# Substitutions in a minibinder directed at a DUF2283 domain-containing protein

The target was a DUF2283 domain-containing protein from Pseudonocardiaceae.

Target sequence: MHWEYSPDSDAAYLHLTRAEPAAGRESIEVPVPDAVTSAVVLDWQDGILVGIEVQRASTVLDPDLLARAMRPGQT

Starting binder sequence: MSKKLKKLVEEKKEEAMKEFKKAVEKDDGKEDRIPQTFIYELKDGGNKYELHLFARAELYKDTGEYDYKIYSKIVKTN

All structures were computed, and all effects on binding were predicted from their interfaces rather than measured.

1. F54A/L59M was predicted to leave the binder about as sticky toward the target as before. In the binder's second strand, F54 had rested against target S38, A39, Q55 and R56, whereas alanine reached only Q55. A new hydrogen bond from binder T37 to target Q55 may have compensated, while binder residue 59 still only grazed target P21. The starting design remained the parent sequence, as substitutions were carried forward only from an improved variant.

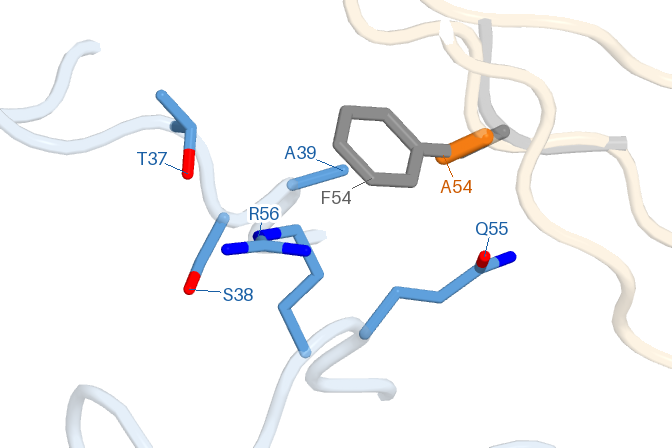
F54A beside target T37, S38, A39, Q55 and R56, with the old side chain gray, the new one orange and target residues blue. The close-ups each come from a single predicted structure, whose polar contacts are dashed; some don't hold up in repeat predictions, and the text doesn't count them.

2. Compared with the parent sequence, the binder carrying R56D/Y60S showed a loss of predicted affinity. In the second strand, binder R56 had formed salt bridges with target D43 and E53, and binder Y60 had covered target P21, A22 and A23. The variant could not be placed reliably, so charge repulsion and lost aromatic packing were only plausible explanations.

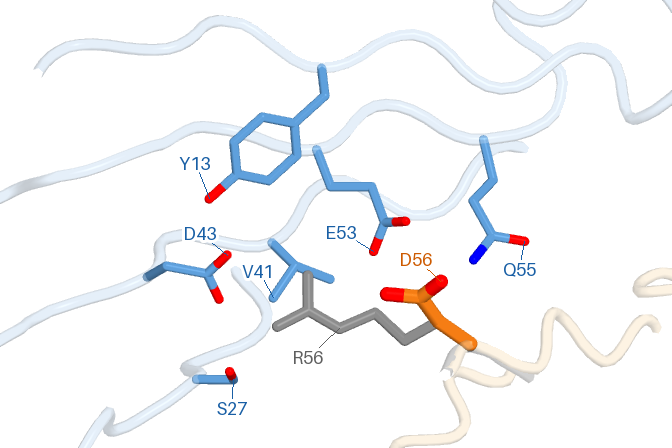
R56D, superimposed on the parent's pose, near target S27, D43 and E53.

3. R56K/S72N was flagged as possibly neutral for predicted affinity. Lysine preserved the arginine's salt bridges with target D43 and E53 and its hydrogen bond to target S27, suggesting that either base suited this acidic patch. Binder residue 72, in the third strand, had only marginal contact with target E29 in either form.

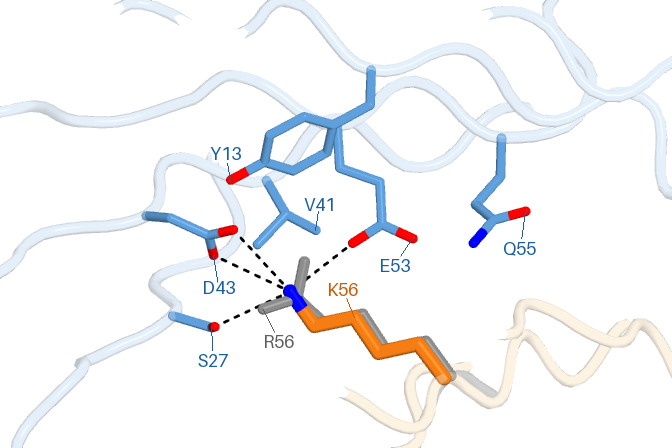
R56K near target S27, D43 and E53.

4. P35A/L59R rendered the binder much stickier in the predictions, and this variant became the parent sequence. In the first strand, binder P35 had lain against target S9 and A11; alanine made a backbone hydrogen bond to S9 and touched target Q55. In the preceding binder loop, K30 gained a salt bridge with target D8, and E31 a hydrogen bond to target S6. Replacing proline frees a backbone amide and may have let this region settle. Binder R59 only brushed target P21, although neither substitution was tested alone.

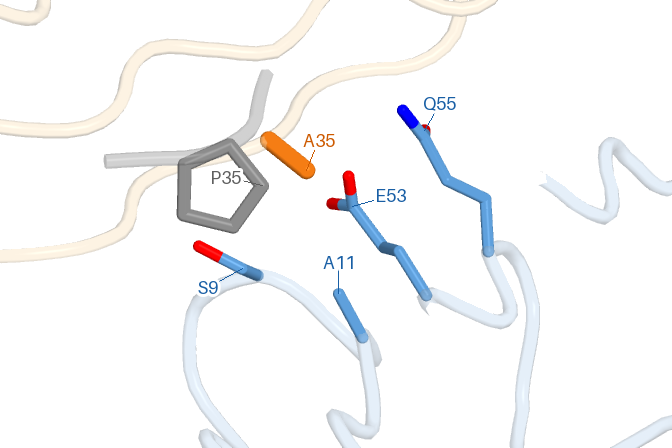
P35A among target S9, A11, E53 and Q55.

5. Relative to the new parent sequence, R56K/E58K brought a large loss of predicted affinity. Binder K56 kept the salt bridges with target D43 and E53. Farther along the strand, binder E58 had paired with target R25 and touched P21, whereas K58 found no stable partner. Since R56K had been tolerated earlier, the charge reversal beside target R25 was the likelier cause.

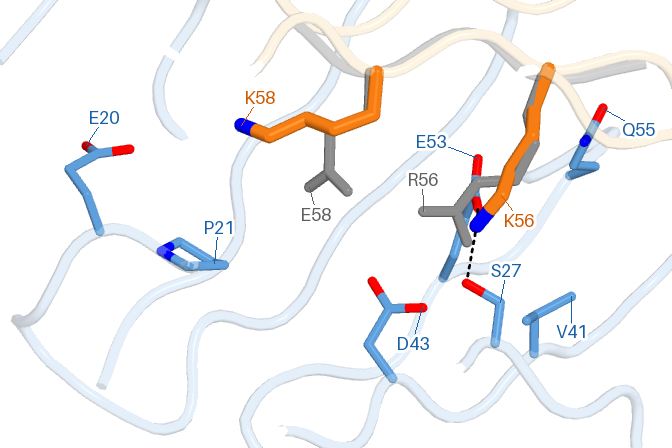
R56K/E58K with target E20, P21, D43 and E53.

6. For R56Q/E58I, the predictions signalled a loss of affinity. Binder Q56 hydrogen-bonded to target E53, and binder I58 lay against target P21 and R25. Both positions thus stayed in contact but gave up their salt bridges, and the neutral replacements apparently did not make up the difference.

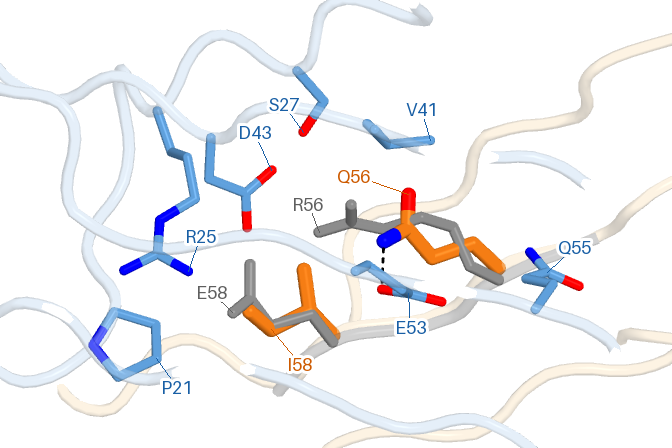
R56Q/E58I with target P21, R25, D43 and E53.

7. E31W/F54N was predicted to make the binder far less sticky. Tryptophan in the binder loop leaned on target D8 and P72 but lacked the glutamate's hydrogen bond to target S6. Binder N54 hydrogen-bonded to the backbone of target T37, yet lost the phenyl ring's contact with target S38 and R56. The backbone hydrogen bond from binder A55 to target Q55 also disappeared. Either substitution could have been responsible.

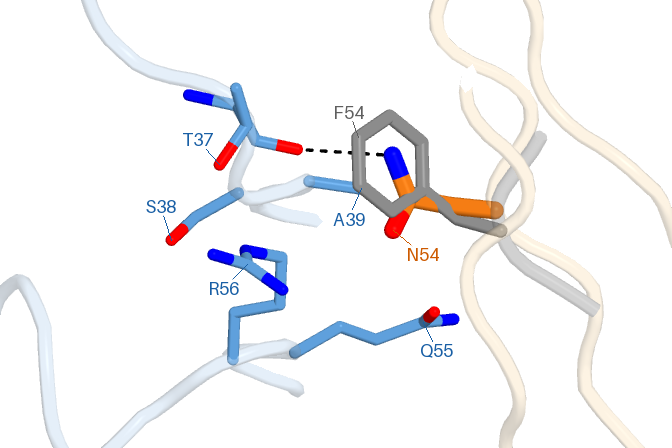
F54N beside target T37, S38, A39, Q55 and R56.

8. Against the parent sequence, the binder carrying I34Y/R56K showed a large drop in computed affinity. Binder I34, in the first strand, had scarcely reached target S9, and tyrosine made no lasting contact, while binder K56 retained its salt bridges. The links from binder K30 and E31 to target D8 and S6 were lost, but contacts at the substituted positions did not explain the result.

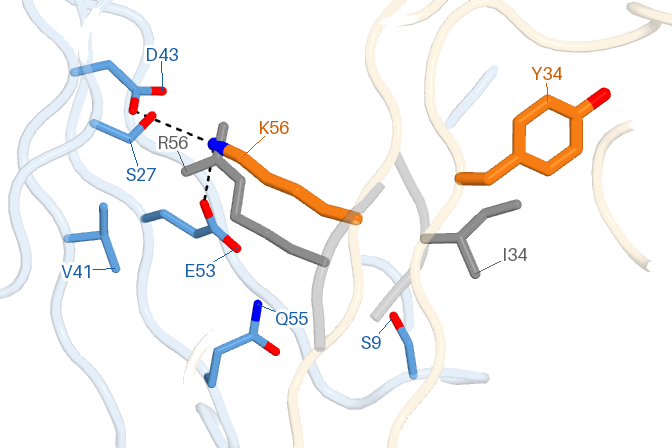
I34Y/R56K with target S9, D43 and E53.

9. R56E/S72K was flagged for a large predicted loss of affinity. Glutamate at binder position 56 replaced the salt bridges to target D43 and E53 with a like charge close to E53. Binder K72 remained at the fringe of target E29, so repulsion at the acidic patch seemed the more probable cause.

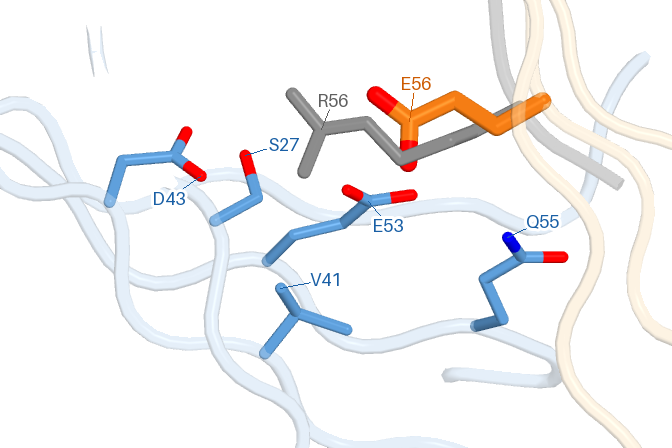
R56E near target V41, D43 and E53.

10. D62E/K69I left the modelled binder much less sticky. Binder D62, in the loop after the second strand, had sat against target A22, but the longer glutamate held no contact, and the backbone hydrogen bond between binder K61 and target P21 vanished. In the third strand, I69 only skimmed target S27, on which the lysine had rested. A poorer loop fit may have contributed, although the effects were not separated.

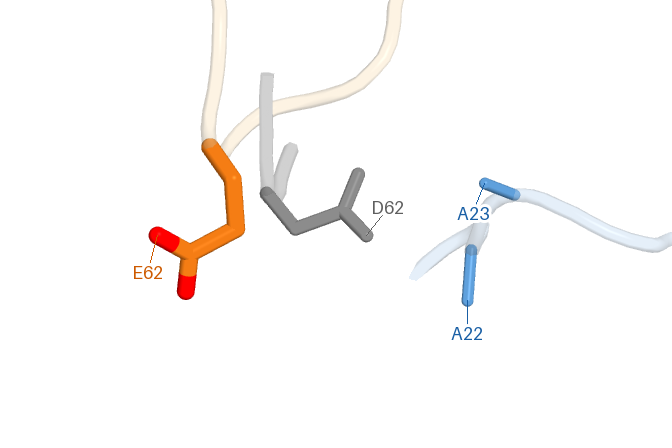
D62E beside target A22 and A23.

11. Compared with the parent sequence, the A35P/D62E variant lost a great deal of predicted affinity. The restored proline again touched target S9 and A11 without the backbone hydrogen bond, and binder K30 and E31 lost their links to target D8 and S6. Binder E62 hardly reached target A22 and A23. Because binder R59 was still present, it was evidently insufficient to preserve those links, but D62E prevented assigning the outcome to proline alone.

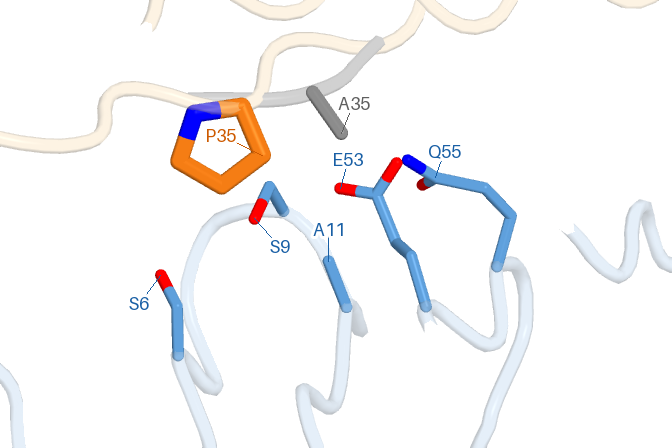
A35P among target S6, S9, A11 and Q55.

12. The predictions for R56K/Y71A pointed to a large loss of affinity. Binder Y71, in the third strand, had spanned target E29 and V41, whereas alanine reached only E29. Binder K61 and D62 also lost contacts with target P21 and A22. With the salt bridges of binder residue 56 intact, removal of the ring from the hydrophobic valine was the more likely explanation.

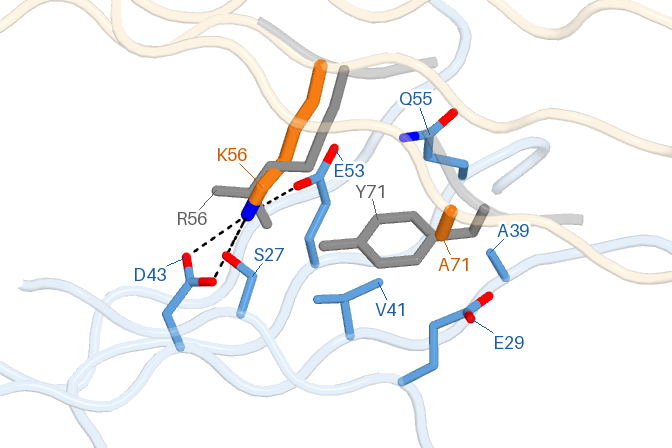
R56K/Y71A with target E29, V41, D43 and E53.

13. K30D/R56M was expected from the models to render the binder less sticky. Aspartate at binder position 30 could not replace the lysine's salt bridge with target D8 and had no persistent contact. Methionine still lay against target E53 but offered it neither a charge nor a hydrogen bond. The lost polar pairing at either site may have mattered.

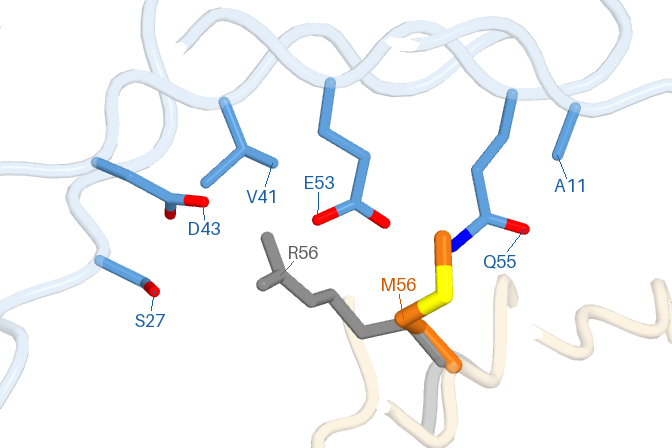
R56M near target V41, D43 and E53.

14. Relative to the parent sequence, the binder carrying E31V/K69T showed reduced predicted affinity. Binder E31 had hydrogen-bonded to target S6 and touched P72, and binder K69 had rested on target S27. Neither replacement stayed in contact, perhaps because these short, branched side chains lacked the reach. The salt bridge from binder K30 to target D8 was lost as well.

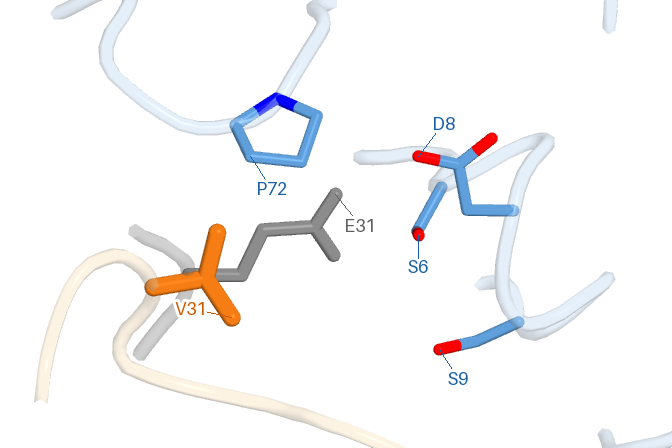
E31V with target S6, D8, S9 and P72.

15. H52F/R56S was flagged for a predicted gain in affinity, and this variant became the parent sequence. In the second strand, binder F52 kept the histidine's contact with target T37 and extended to target R56. Binder S56 exchanged the arginine's salt bridges for a hydrogen bond to target E53. In the first strand, binder R33 gained a hydrogen bond to target Y13, while binder T37 bonded to target Q55 and touched target R56. These additions apparently outweighed the losses, which included the loop links to target S6 and D8, but neither substitution could be credited alone.

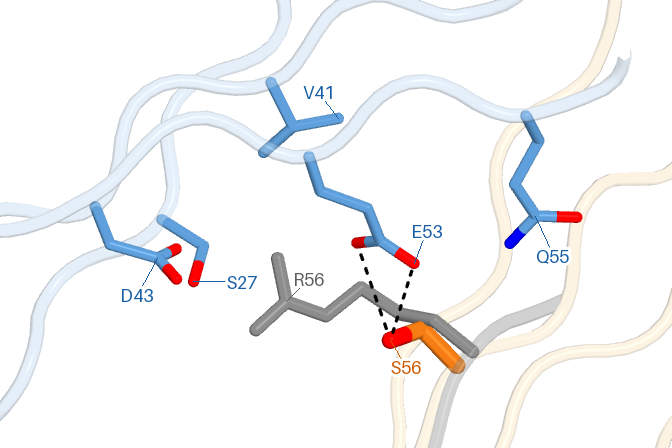
R56S near target D43, E53 and Q55.

16. Y60S/K73D made the binder far less sticky in the predictions. Binder Y60 had covered target P21, A22, A23 and R25, and binder K73, in the third strand, had hydrogen-bonded to the backbone of target P33, D34 and V36. No dependable arrangement emerged for the variant. Serine presumably could not cover the same surface, nor aspartate donate the lysine's hydrogen bonds.

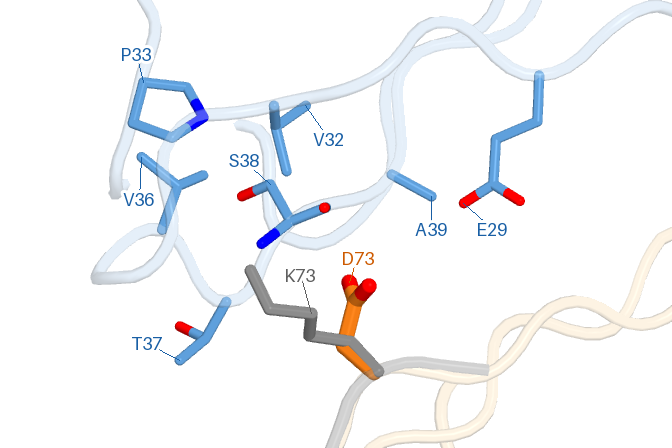
K73D, superimposed on the parent's pose, near target V32, P33, V36 and T37.

17. In comparison with the parent sequence, F54D/A55K lowered the computed affinity. Binder D54 formed a salt bridge with target R56 and a hydrogen bond to the backbone of target A39, but lost the ring's contact with target T37 and S38. Binder K55 retained the backbone bond to target Q55, although binder A35 and T37 lost their contacts with that residue. The new polar interactions seemed a poor exchange for broad aromatic packing.

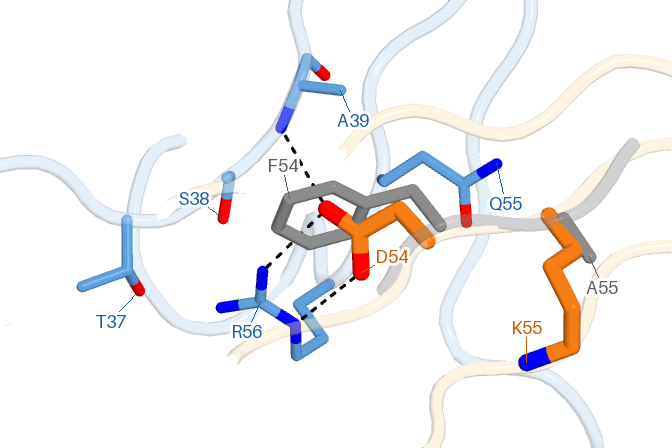
F54D/A55K beside target T37, S38, A39, Q55 and R56.

18. For A35G/D62E, the models indicated a loss of affinity. Glycine made a backbone hydrogen bond to target S9 but gave up the alanine's contact with target Q55. Binder E62 lost the aspartate's contact with target A22 and its hydrogen bond to the backbone of target A23. Every variant containing D62E had fared worse, which suggested a preference for the shorter acid, although it was never tested alone.

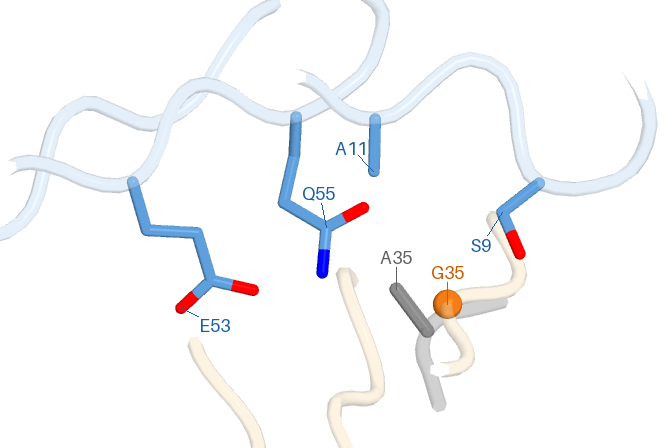
A35G among target S9, A11, E53 and Q55.

19. A55H/K61E was predicted to leave the binder neither appreciably more nor less sticky, and it was not retained. Binder H55 kept the backbone hydrogen bond to target Q55, and binder E61 kept that to target P21, despite bringing a like charge near target E20. Both positions bonded through the main chain, which probably explained their tolerance.

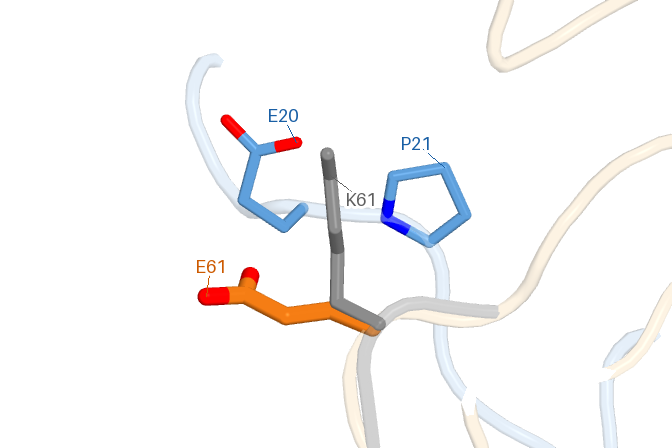
K61E beside target E20 and P21.

The best design was variant 15, which carried P35A/H52F/R56S/L59R and was predicted to bind far better than the starting design.

Final binder sequence: MSKKLKKLVEEKKEEAMKEFKKAVEKDDGKEDRIAQTFIYELKDGGNKYELFLFASAERYKDTGEYDYKIYSKIVKTN

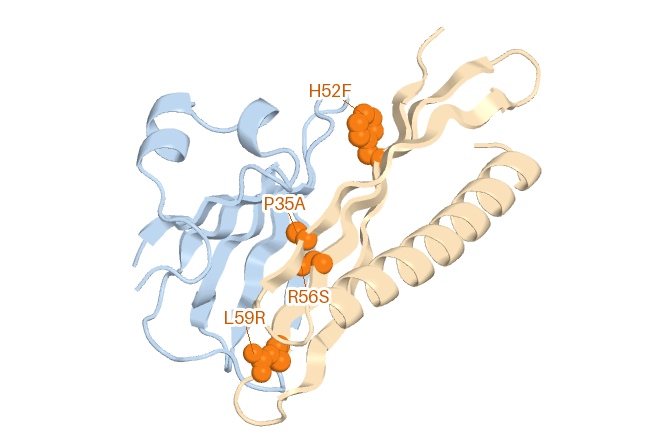
The final complex, with the target pale blue, the binder pale orange and side chains that differ from the start as orange spheres.

Taken together, the predictions favored a binder whose strands presented aromatic side chains to the target. Binder F52 and F54 covered the region around target T37 and R56, binder Y60 lay along the target loop from P21 to R25, and binder Y71 spanned target E29 and V41. Polar contacts accompanied this packing: binder E58 paired with target R25, binder D62 fitted against target A22 and A23, binder K69 reached target S27, and binder K73 bonded to the backbone of target P33, D34 and V36. At binder position 35, variants with alanine fared better than those with proline or glycine.

In the final model, the target's acidic D43 and E53 were paired with binder R33, which was never varied. Binder position 56 did not have to be basic, since a hydrogen-bonding serine served alongside F52. Binder positions 55 and 61 contributed backbone hydrogen bonds and tolerated histidine and glutamate, respectively.

The predictions disfavored variants with an acid at binder position 56 or 73, without the ring at 54, 60 or 71, without the glutamate at 58, or with a longer acid at 62. Because all substitutions were made in pairs, these preferences for individual positions remained inferences.